Interviewer: A lone phenylalanine on a strand, surrounded by helix and loop residues, marks this site on a response regulatory domain-containing protein from Desulfobacterales.

The target sequence is: MKKVLVVDDDPDITLLVKTKLEKTGRYTVIFTNAGADTLRLAGSEKPDLILCDIDMPDKFGGDVARELGEDEDTRDIPVLFFSSLVSPGDIRDGMVGGRQMVSKSSAPEELIQRIDGMLA

The starting nanobody, numbered sequentially, is: EVQLVESGGGLVQPGGSLRLSCTASGMALDFPVMGWYRQAPGNQRELAATITILGKTEYADSVKGRFTISRDKNTVYLQMNSLKPEDTAVYYCHLRQYVGFVPGEDYWGQGTQVTVSS

The two are predicted to dock like this:
């Protein structure tokens, strides 16, 4: 059972992601609604993947990714960005600007398949 | 479109009980939170209770211990026990639709009158 940390300031989104991922029977989901908590939770919970919103009011997701990469306990954890600001057409090979990314407007099955692929 | 069907209101005496229900139907995909709000005459609409799709509940302090919210798929129930005259209000079912992970519309029921009087 793989562990996913979901970071998003919208509690409805973290709830929906948890519901969809755990329904597969392959994931356990922990979440936070504050970007500032991400490094602490990544270190203590040691997730297999971090799904991180890019547009959080307390902390930009790029700053979160940088902090994770600078810490030896968390730098190897894959980060997948989750954005409402990009369309699927803006994403090339799962990437935008050198970041692994999936659009919030994608079907939930696309998110699940993307996480499956990153953790295979 | 999402349609909300509310039932269960009415007139009861103090100390009585009522059970409200609200069923969401249509092309609804996901409702992460469903709940009940109430509006007494001359007051603003206020939260009474909410329940998440995972079963986590929250209650206004004024109803804690007397009201119990529960959920079965797209139906939410509010069991109201030990009713007091101050519970008299129009009760509105509320939900926010999500399509995938994008917020959709907020939906409100038409309201159900609950009257508690001797």
């Amino acid at each position: 059972m793989k562990k996913v940390l979901v970071v998003d300031d919208d509690p409805d989104i973290t709830l929906l992601v948890k519901t969809k991922l755990e329904k597969t029977g392959r994931y356990t989901v922990i979440f936070t609604n504050a970007g500032a908590d991400t490094l602490r939770l990544a270190g203590s919970e040691k997730p297999d993947l971090i799904l991180c919103d890019i547009d959080m009011p307390d902390k930009f997701g790029g700053d979160v990714a940088r902090e994770l990469g600078e810490d030896e306990d968390t730098r190897d954890i894959p980060v997948l960005f989750f954005s409402s600001l990009v369309s699927p057409g803006d994403i090339r090979d799962g990437m935008v600007g050198g970041r692994q990314m999936v659009s919030k407007s994608s079907a939930p099955e696309e998110l699940i398949q993307r996480i499956d692929g990153m953790l295979a | 479109e999402v349609q909300l069907v509310e039932s269960g209101g009415g007139l009861v005496q103090p100390g009585g009980s009522l059970r409200l229900s609200c069923t969401a139907s249509g092309m609804a995909l996901d409702f992460p939170v469903m709940g009940w709000y109430r509006q007494a005459p001359g007051n603003q609409r206020e939260l009474a209770a909410t329940i998440t799709i995972l079963g986590k509940t929250e209650y206004a302090d004024s109803v804690k211990g007397r009201f119990t919210i529960s959920r079965d798929k797209n139906t939410v129930y509010l069991q109201m026990n030990s009713l007091k005259p101050e519970d008299t209000a129009v009760y509105y079912c509320h939900l926010r639709q999500y399509v995938g992970f994008v917020p959709g519309e907020d939906y409100w029921g038409q309201g159900t009158q609950v009257t508690v009087s001797s």

Designer: That residue is the target's F82. Every structure and outcome here is computed, and none is measured.

Interviewer: The first step is G100A+F101M, in the binder's CDR3. G100 grazes the target's L16 and P108, while F101 sits among its L16, V17, K20, F82, K104, P108 and L111. Does this undermine the starting design, our reference?

Designer: Yes, predicted binding weakens, and no reliable pose emerges. Methionine may fill that greasy pocket less well than a ring, but the swaps can't be separated.

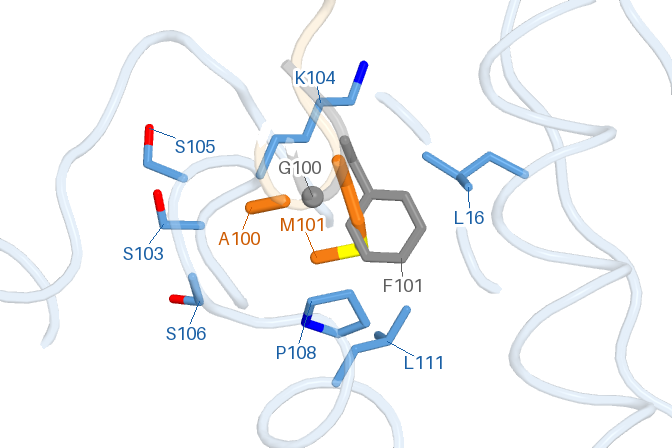
G100A+F101M near the target's L16, K104, P108 and L111, with old side chains gray, new ones orange and target residues blue. Dashes in these pictures mark polar contacts in a single prediction; the discussion ignores those that don't recur across predictions.

Interviewer: Is G100I alone, replacing that lightly touching glycine, harmful or helpful?

Designer: Harmful, the prediction says, with the placement uncertain. A branched, oily side chain may suit this part of the loop poorly.

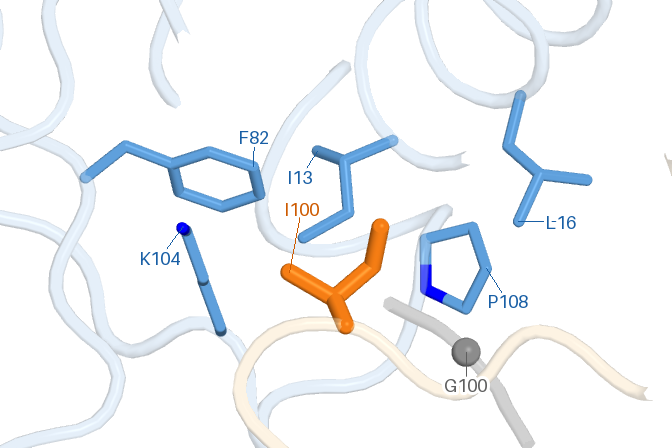
G100I laid onto the earlier pose, near the target's L16 and P108.

Interviewer: In I53R+R96Y, CDR2's I53 rests on the target's L15 and T19, and CDR3's R96 brushes its D12. How does the variant bind?

Designer: More weakly than the reference, as modelled, and without a dependable pose. Putting charge against leucine, or removing it near aspartate, could each be responsible.

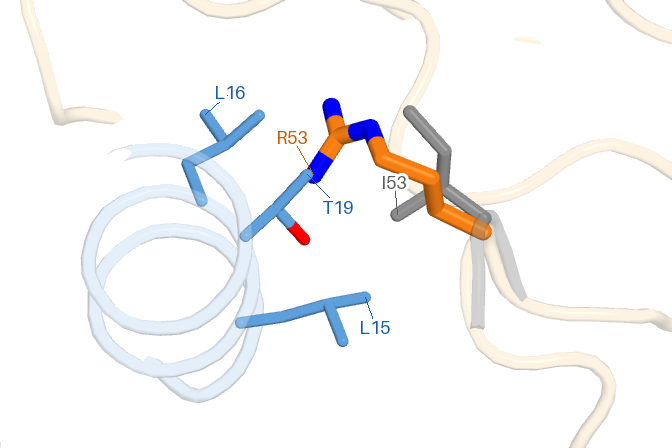
I53R laid onto the earlier pose, beside the target's L15, L16 and T19.

Interviewer: CDR1's P32 lies against the target's D12, L15 and L16. Does P32V cost anything?

Designer: Yes, binding is predicted to drop, and the docking becomes unclear. Valine is similar in size, so proline's backbone constraint may matter.

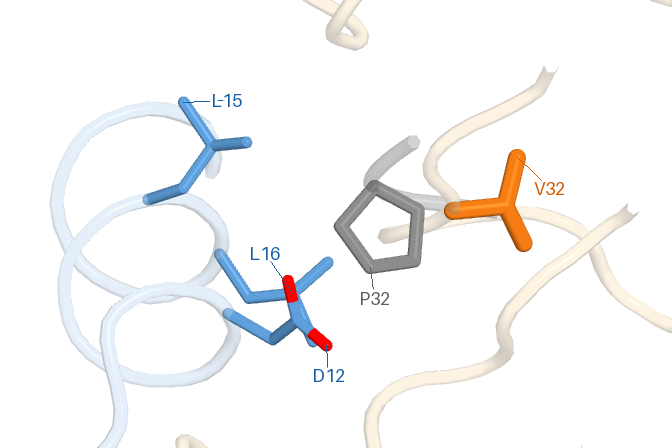
P32V laid onto the earlier pose, by the target's D12, L15 and L16.

Interviewer: Characterise P32M, at that same contact.

Designer: Unfavourable: computed binding suffers, again with no settled pose. A longer hydrophobic chain doesn't substitute either, which fits a role for proline in shaping the loop.

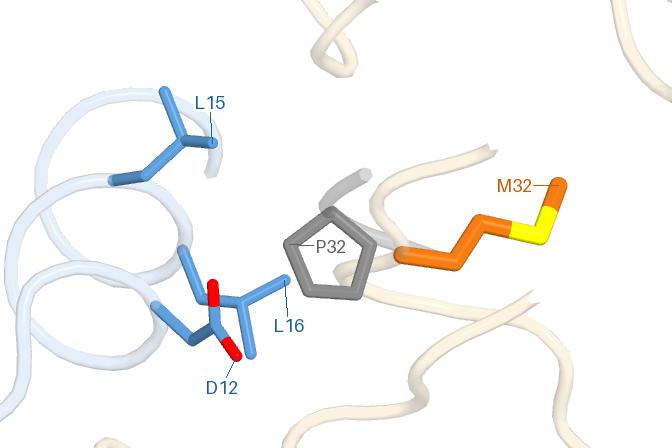
P32M laid onto the earlier pose, by the target's D12, L15 and L16.

Interviewer: Does I53H undermine what isoleucine does against the target's L15 and T19?

Designer: Yes, predicted binding falls, leaving no trustworthy pose. Like arginine, histidine is more polar than this patch probably prefers.

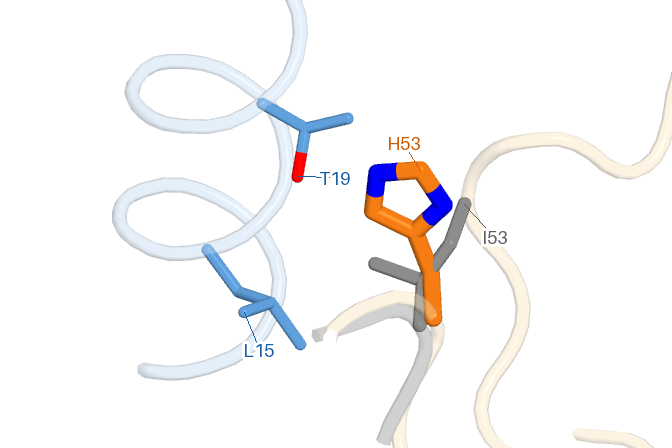
I53H laid onto the earlier pose, next to the target's L15 and T19.

Interviewer: D30S+F101Q changes CDR1's salt bridge to the target's K20 and the ring in the pocket. Harmful or helpful?

Designer: Harmful in the model, which can't place the binder with confidence. Losing the charge pair or burying a polar amide might account for it.

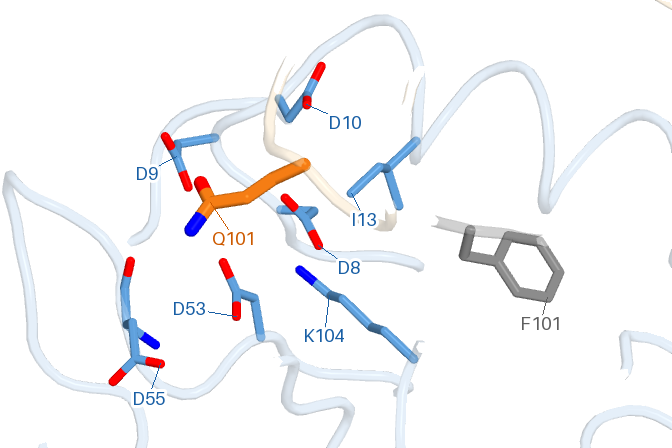
F101Q laid onto the earlier pose, with the target's D10, I13 and K104 among the residues drawn.

Interviewer: Next is T52S+G100N. CDR2's T52 leans on the target's L15, and G100 skims its L16 and P108. Describe the binding.

Designer: It is predicted to be tighter, so this becomes the reference. S52 hardly reaches L15, but N100 hydrogen-bonds to the backbone of the target's S105 and packs against S105, S106 and P108. An amide suits exposed loop backbone and plausibly drives the gain, though neither swap appears alone.

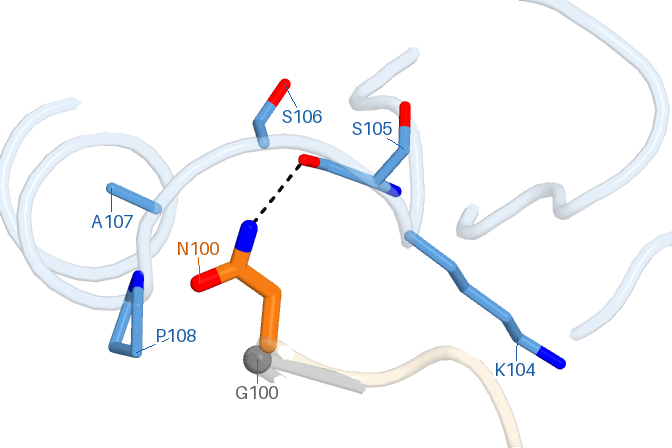
G100N beside the target's loop from K104 to P108.

Interviewer: CDR3's Y98 hydrogen-bonds to the target's D10 and D12 and contacts I13 and L16. F101 fills the pocket and forms a backbone hydrogen bond with the target's K104. Does Y98W+F101W cost us?

Designer: Yes, a large predicted loss, with no credible pose. Tyrosine's hydroxyl is gone, and either tryptophan may be too bulky.

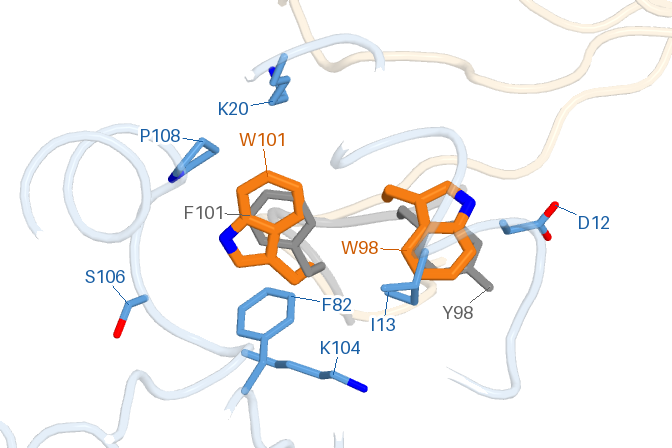
Y98W+F101W with the target's D12, I13, F82 and K104.

Interviewer: Characterise V102E+P103L in CDR3. V102 lies on the target's K104 and S105, while P103 makes no lasting contact.

Designer: Unfavourable: modelled binding declines and the pose is unresolved. The contacts offer no explanation.

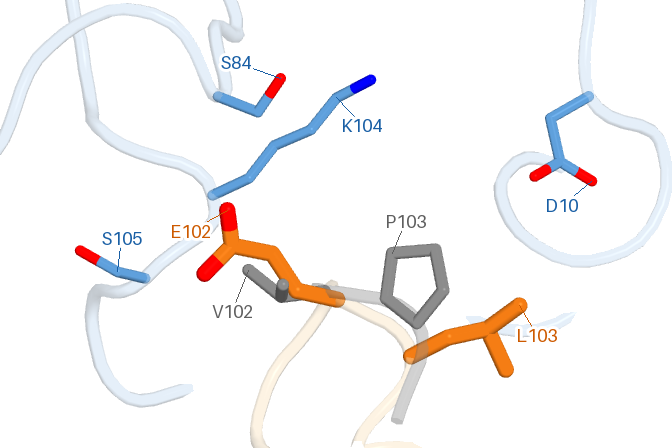
V102E+P103L near the target's S84, K104 and S105.

Interviewer: Does N100H undermine asparagine's hold on the target's S105, S106 and P108?

Designer: No, it keeps pace in the prediction, and N100 stays. Histidine bonds to the backbones of both serines and also touches the target's A107. Either polar side chain seems able to serve this loop, and the extra contacts bring no evident gain.

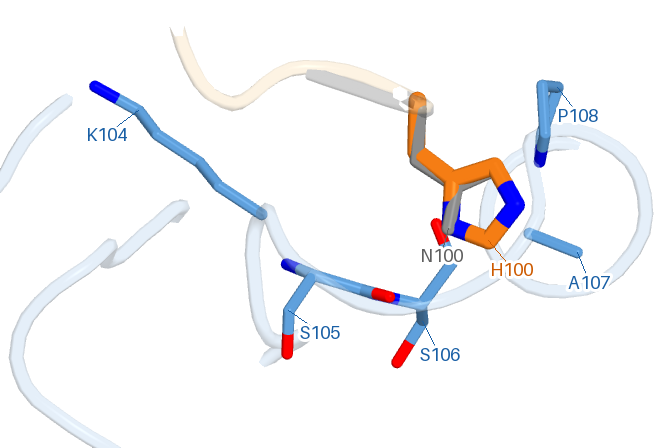
N100H along the target's S105, S106, A107 and P108.

Interviewer: In L54A+V102E, CDR2's L54 contacts the target's L15 and K18, and V102 its K104 and S105. Harmful or helpful?

Designer: Helpful, by prediction, and both swaps carry forward. A54 now meets the target's P11, while the S52 side chain and the backbones of I53 and A54 hydrogen-bond to its D12. E102 keeps valine's partners. In CDR1, D30 loses the target's L16 and the K20 salt bridge, and P32 leaves D12. The smaller alanine may let CDR2 settle around that aspartate, but glutamate could contribute too.

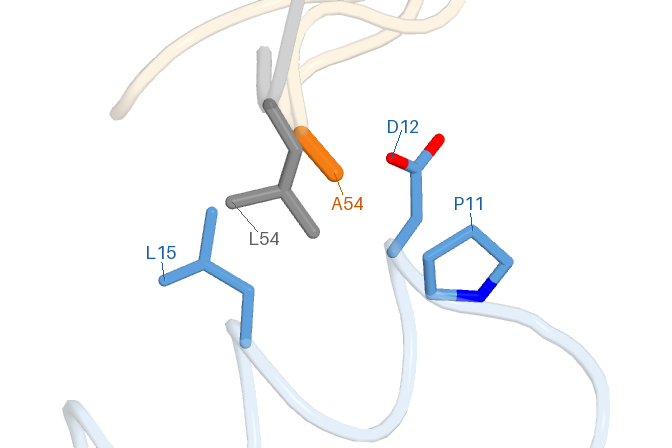
L54A by the target's P11, D12 and L15, with the old binder laid onto the new pose.

Interviewer: V33N+F101I changes a CDR1 residue that brushes the target's D12, plus the ring against its F82. How does it bind?

Designer: Far more weakly than the reference, as computed, with no convincing pose. Isoleucine may lack the reach and flat face the pocket needs, though V33N could share the blame.

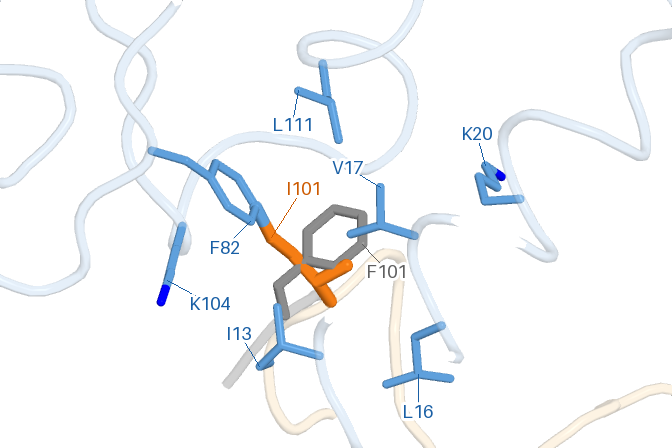
F101I among the target's L16, V17, F82 and L111.

Interviewer: Does P103L alone cost anything, given that this proline has no steady partner?

Designer: No, it brings a large predicted gain and becomes the reference. L103 has no steady partner either, and Y98 loses its contact with the target's I13, so contacts don't explain it. Perhaps removing proline relaxes CDR3. The same E102 and L103 fared worse alongside L54, which suggests that their value depends on position 54.

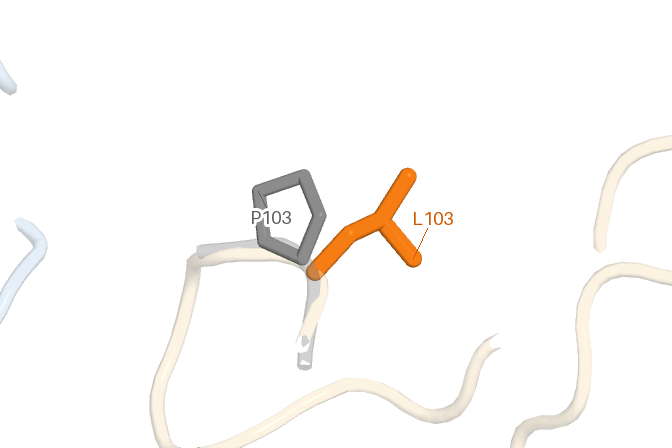
P103L, with no target residue close enough to be drawn.

Interviewer: Characterise F31E+A54G. CDR1's F31 rests on the target's L16, and A54 touches its P11 and bonds to D12.

Designer: Strongly unfavourable for predicted binding. E31 still meets L16, but sets a charge against a hydrocarbon. G54 keeps the backbone bond and loses P11. Either could matter.

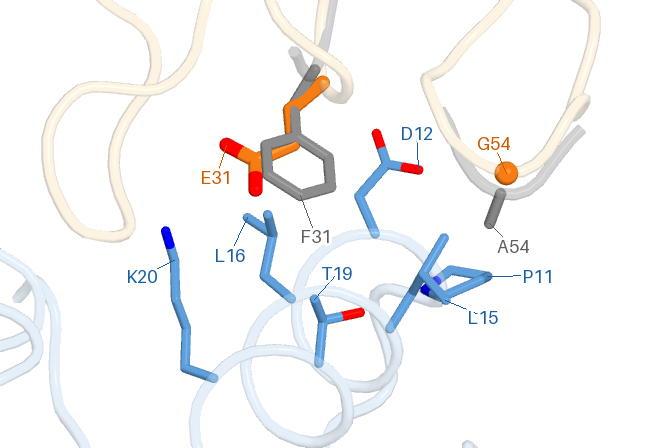
F31E+A54G near the target's P11, D12 and L16.

Interviewer: Does E102D undermine glutamate's packing on the target's K104 and S105?

Designer: Yes, severely, in the model. Aspartate scarcely reaches either. N100 also loses packing on the target's S105 and A107, and F101 loses its backbone bond to K104. With charge unchanged and uncharged valine able to pack here, nonpolar contact seems to be what aspartate lacks.

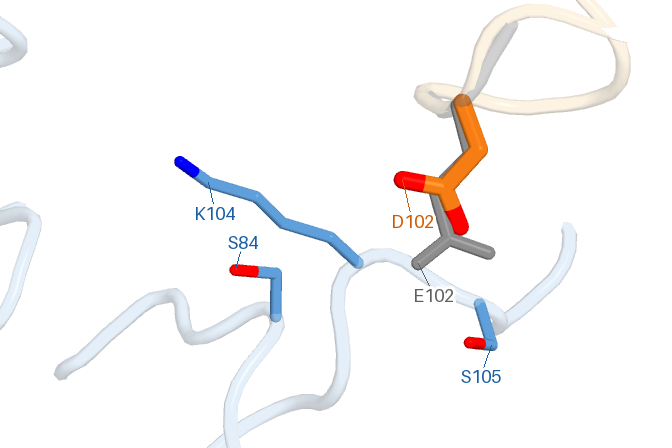
E102D beside the target's S84, K104 and S105.

Interviewer: N100R+F101M replaces the residue bonded to the target's S105 and the pocket ring. Harmful or helpful?

Designer: Very harmful to predicted binding, with no firm pose. Arginine may be too long for that loop, and methionine again removes the ring, but their shares are unknown.

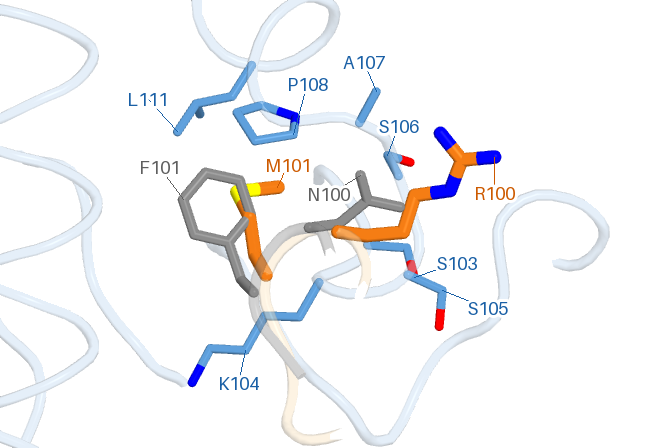
N100R+F101M near the target's K104, S105, P108 and L111.

Interviewer: Describe binding with A54F, where alanine touches the target's P11 and bonds to D12.

Designer: Much weaker than the reference, the model predicts. F54 keeps both contacts and adds the target's L15, so more contact is no guarantee. Bulk probably disturbs the seating of CDR2, consistent with the earlier gain when leucine was removed.

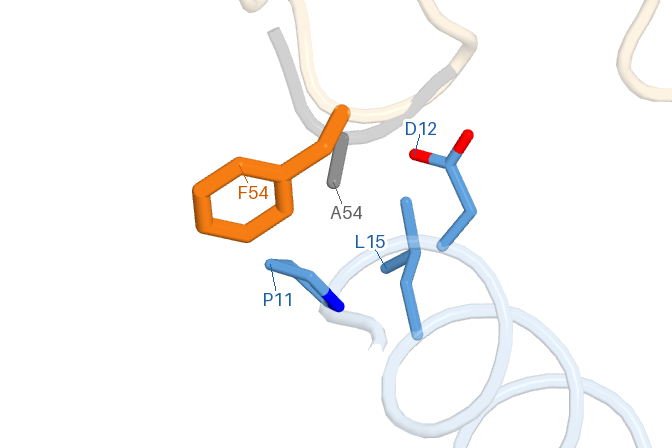
A54F against the target's P11, D12 and L15.

Interviewer: Which design is best overall?

Designer: The one carrying T52S+L54A+G100N+V102E+P103L, which has a confidently modelled interface and is predicted to bind far better than the start.

Its sequence is: EVQLVESGGGLVQPGGSLRLSCTASGMALDFPVMGWYRQAPGNQRELAATISIAGKTEYADSVKGRFTISRDKNTVYLQMNSLKPEDTAVYYCHLRQYVNFELGEDYWGQGTQVTVSS

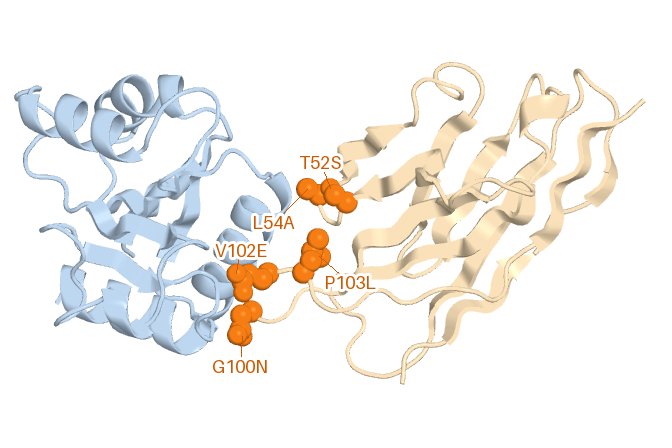
The final complex, with the target pale blue, the binder pale orange and the changed side chains as orange spheres.

Interviewer: What does this target want from a binder?

Designer: The predictions favor phenylalanine at binder position 101, in the pocket of the target's L16, V17, F82, K104, P108 and L111. Every replacement fared worse, though always alongside another swap. Beside it, they favor asparagine or histidine at 100 for the target's S105 backbone, glutamate over aspartate at 102, and leucine at 103 once 54 is alanine.

On the helix, they favor hydrogen bonds to the target's D12 from the binder's S52, Y98 and CDR2 backbone. The binder's F31 and I53 cover the target's leucines, and a small A54 meets its P11. They argue against bulk at 54, polar residues at 53, isoleucine at 100 and, at least in the starting pose, replacing P32.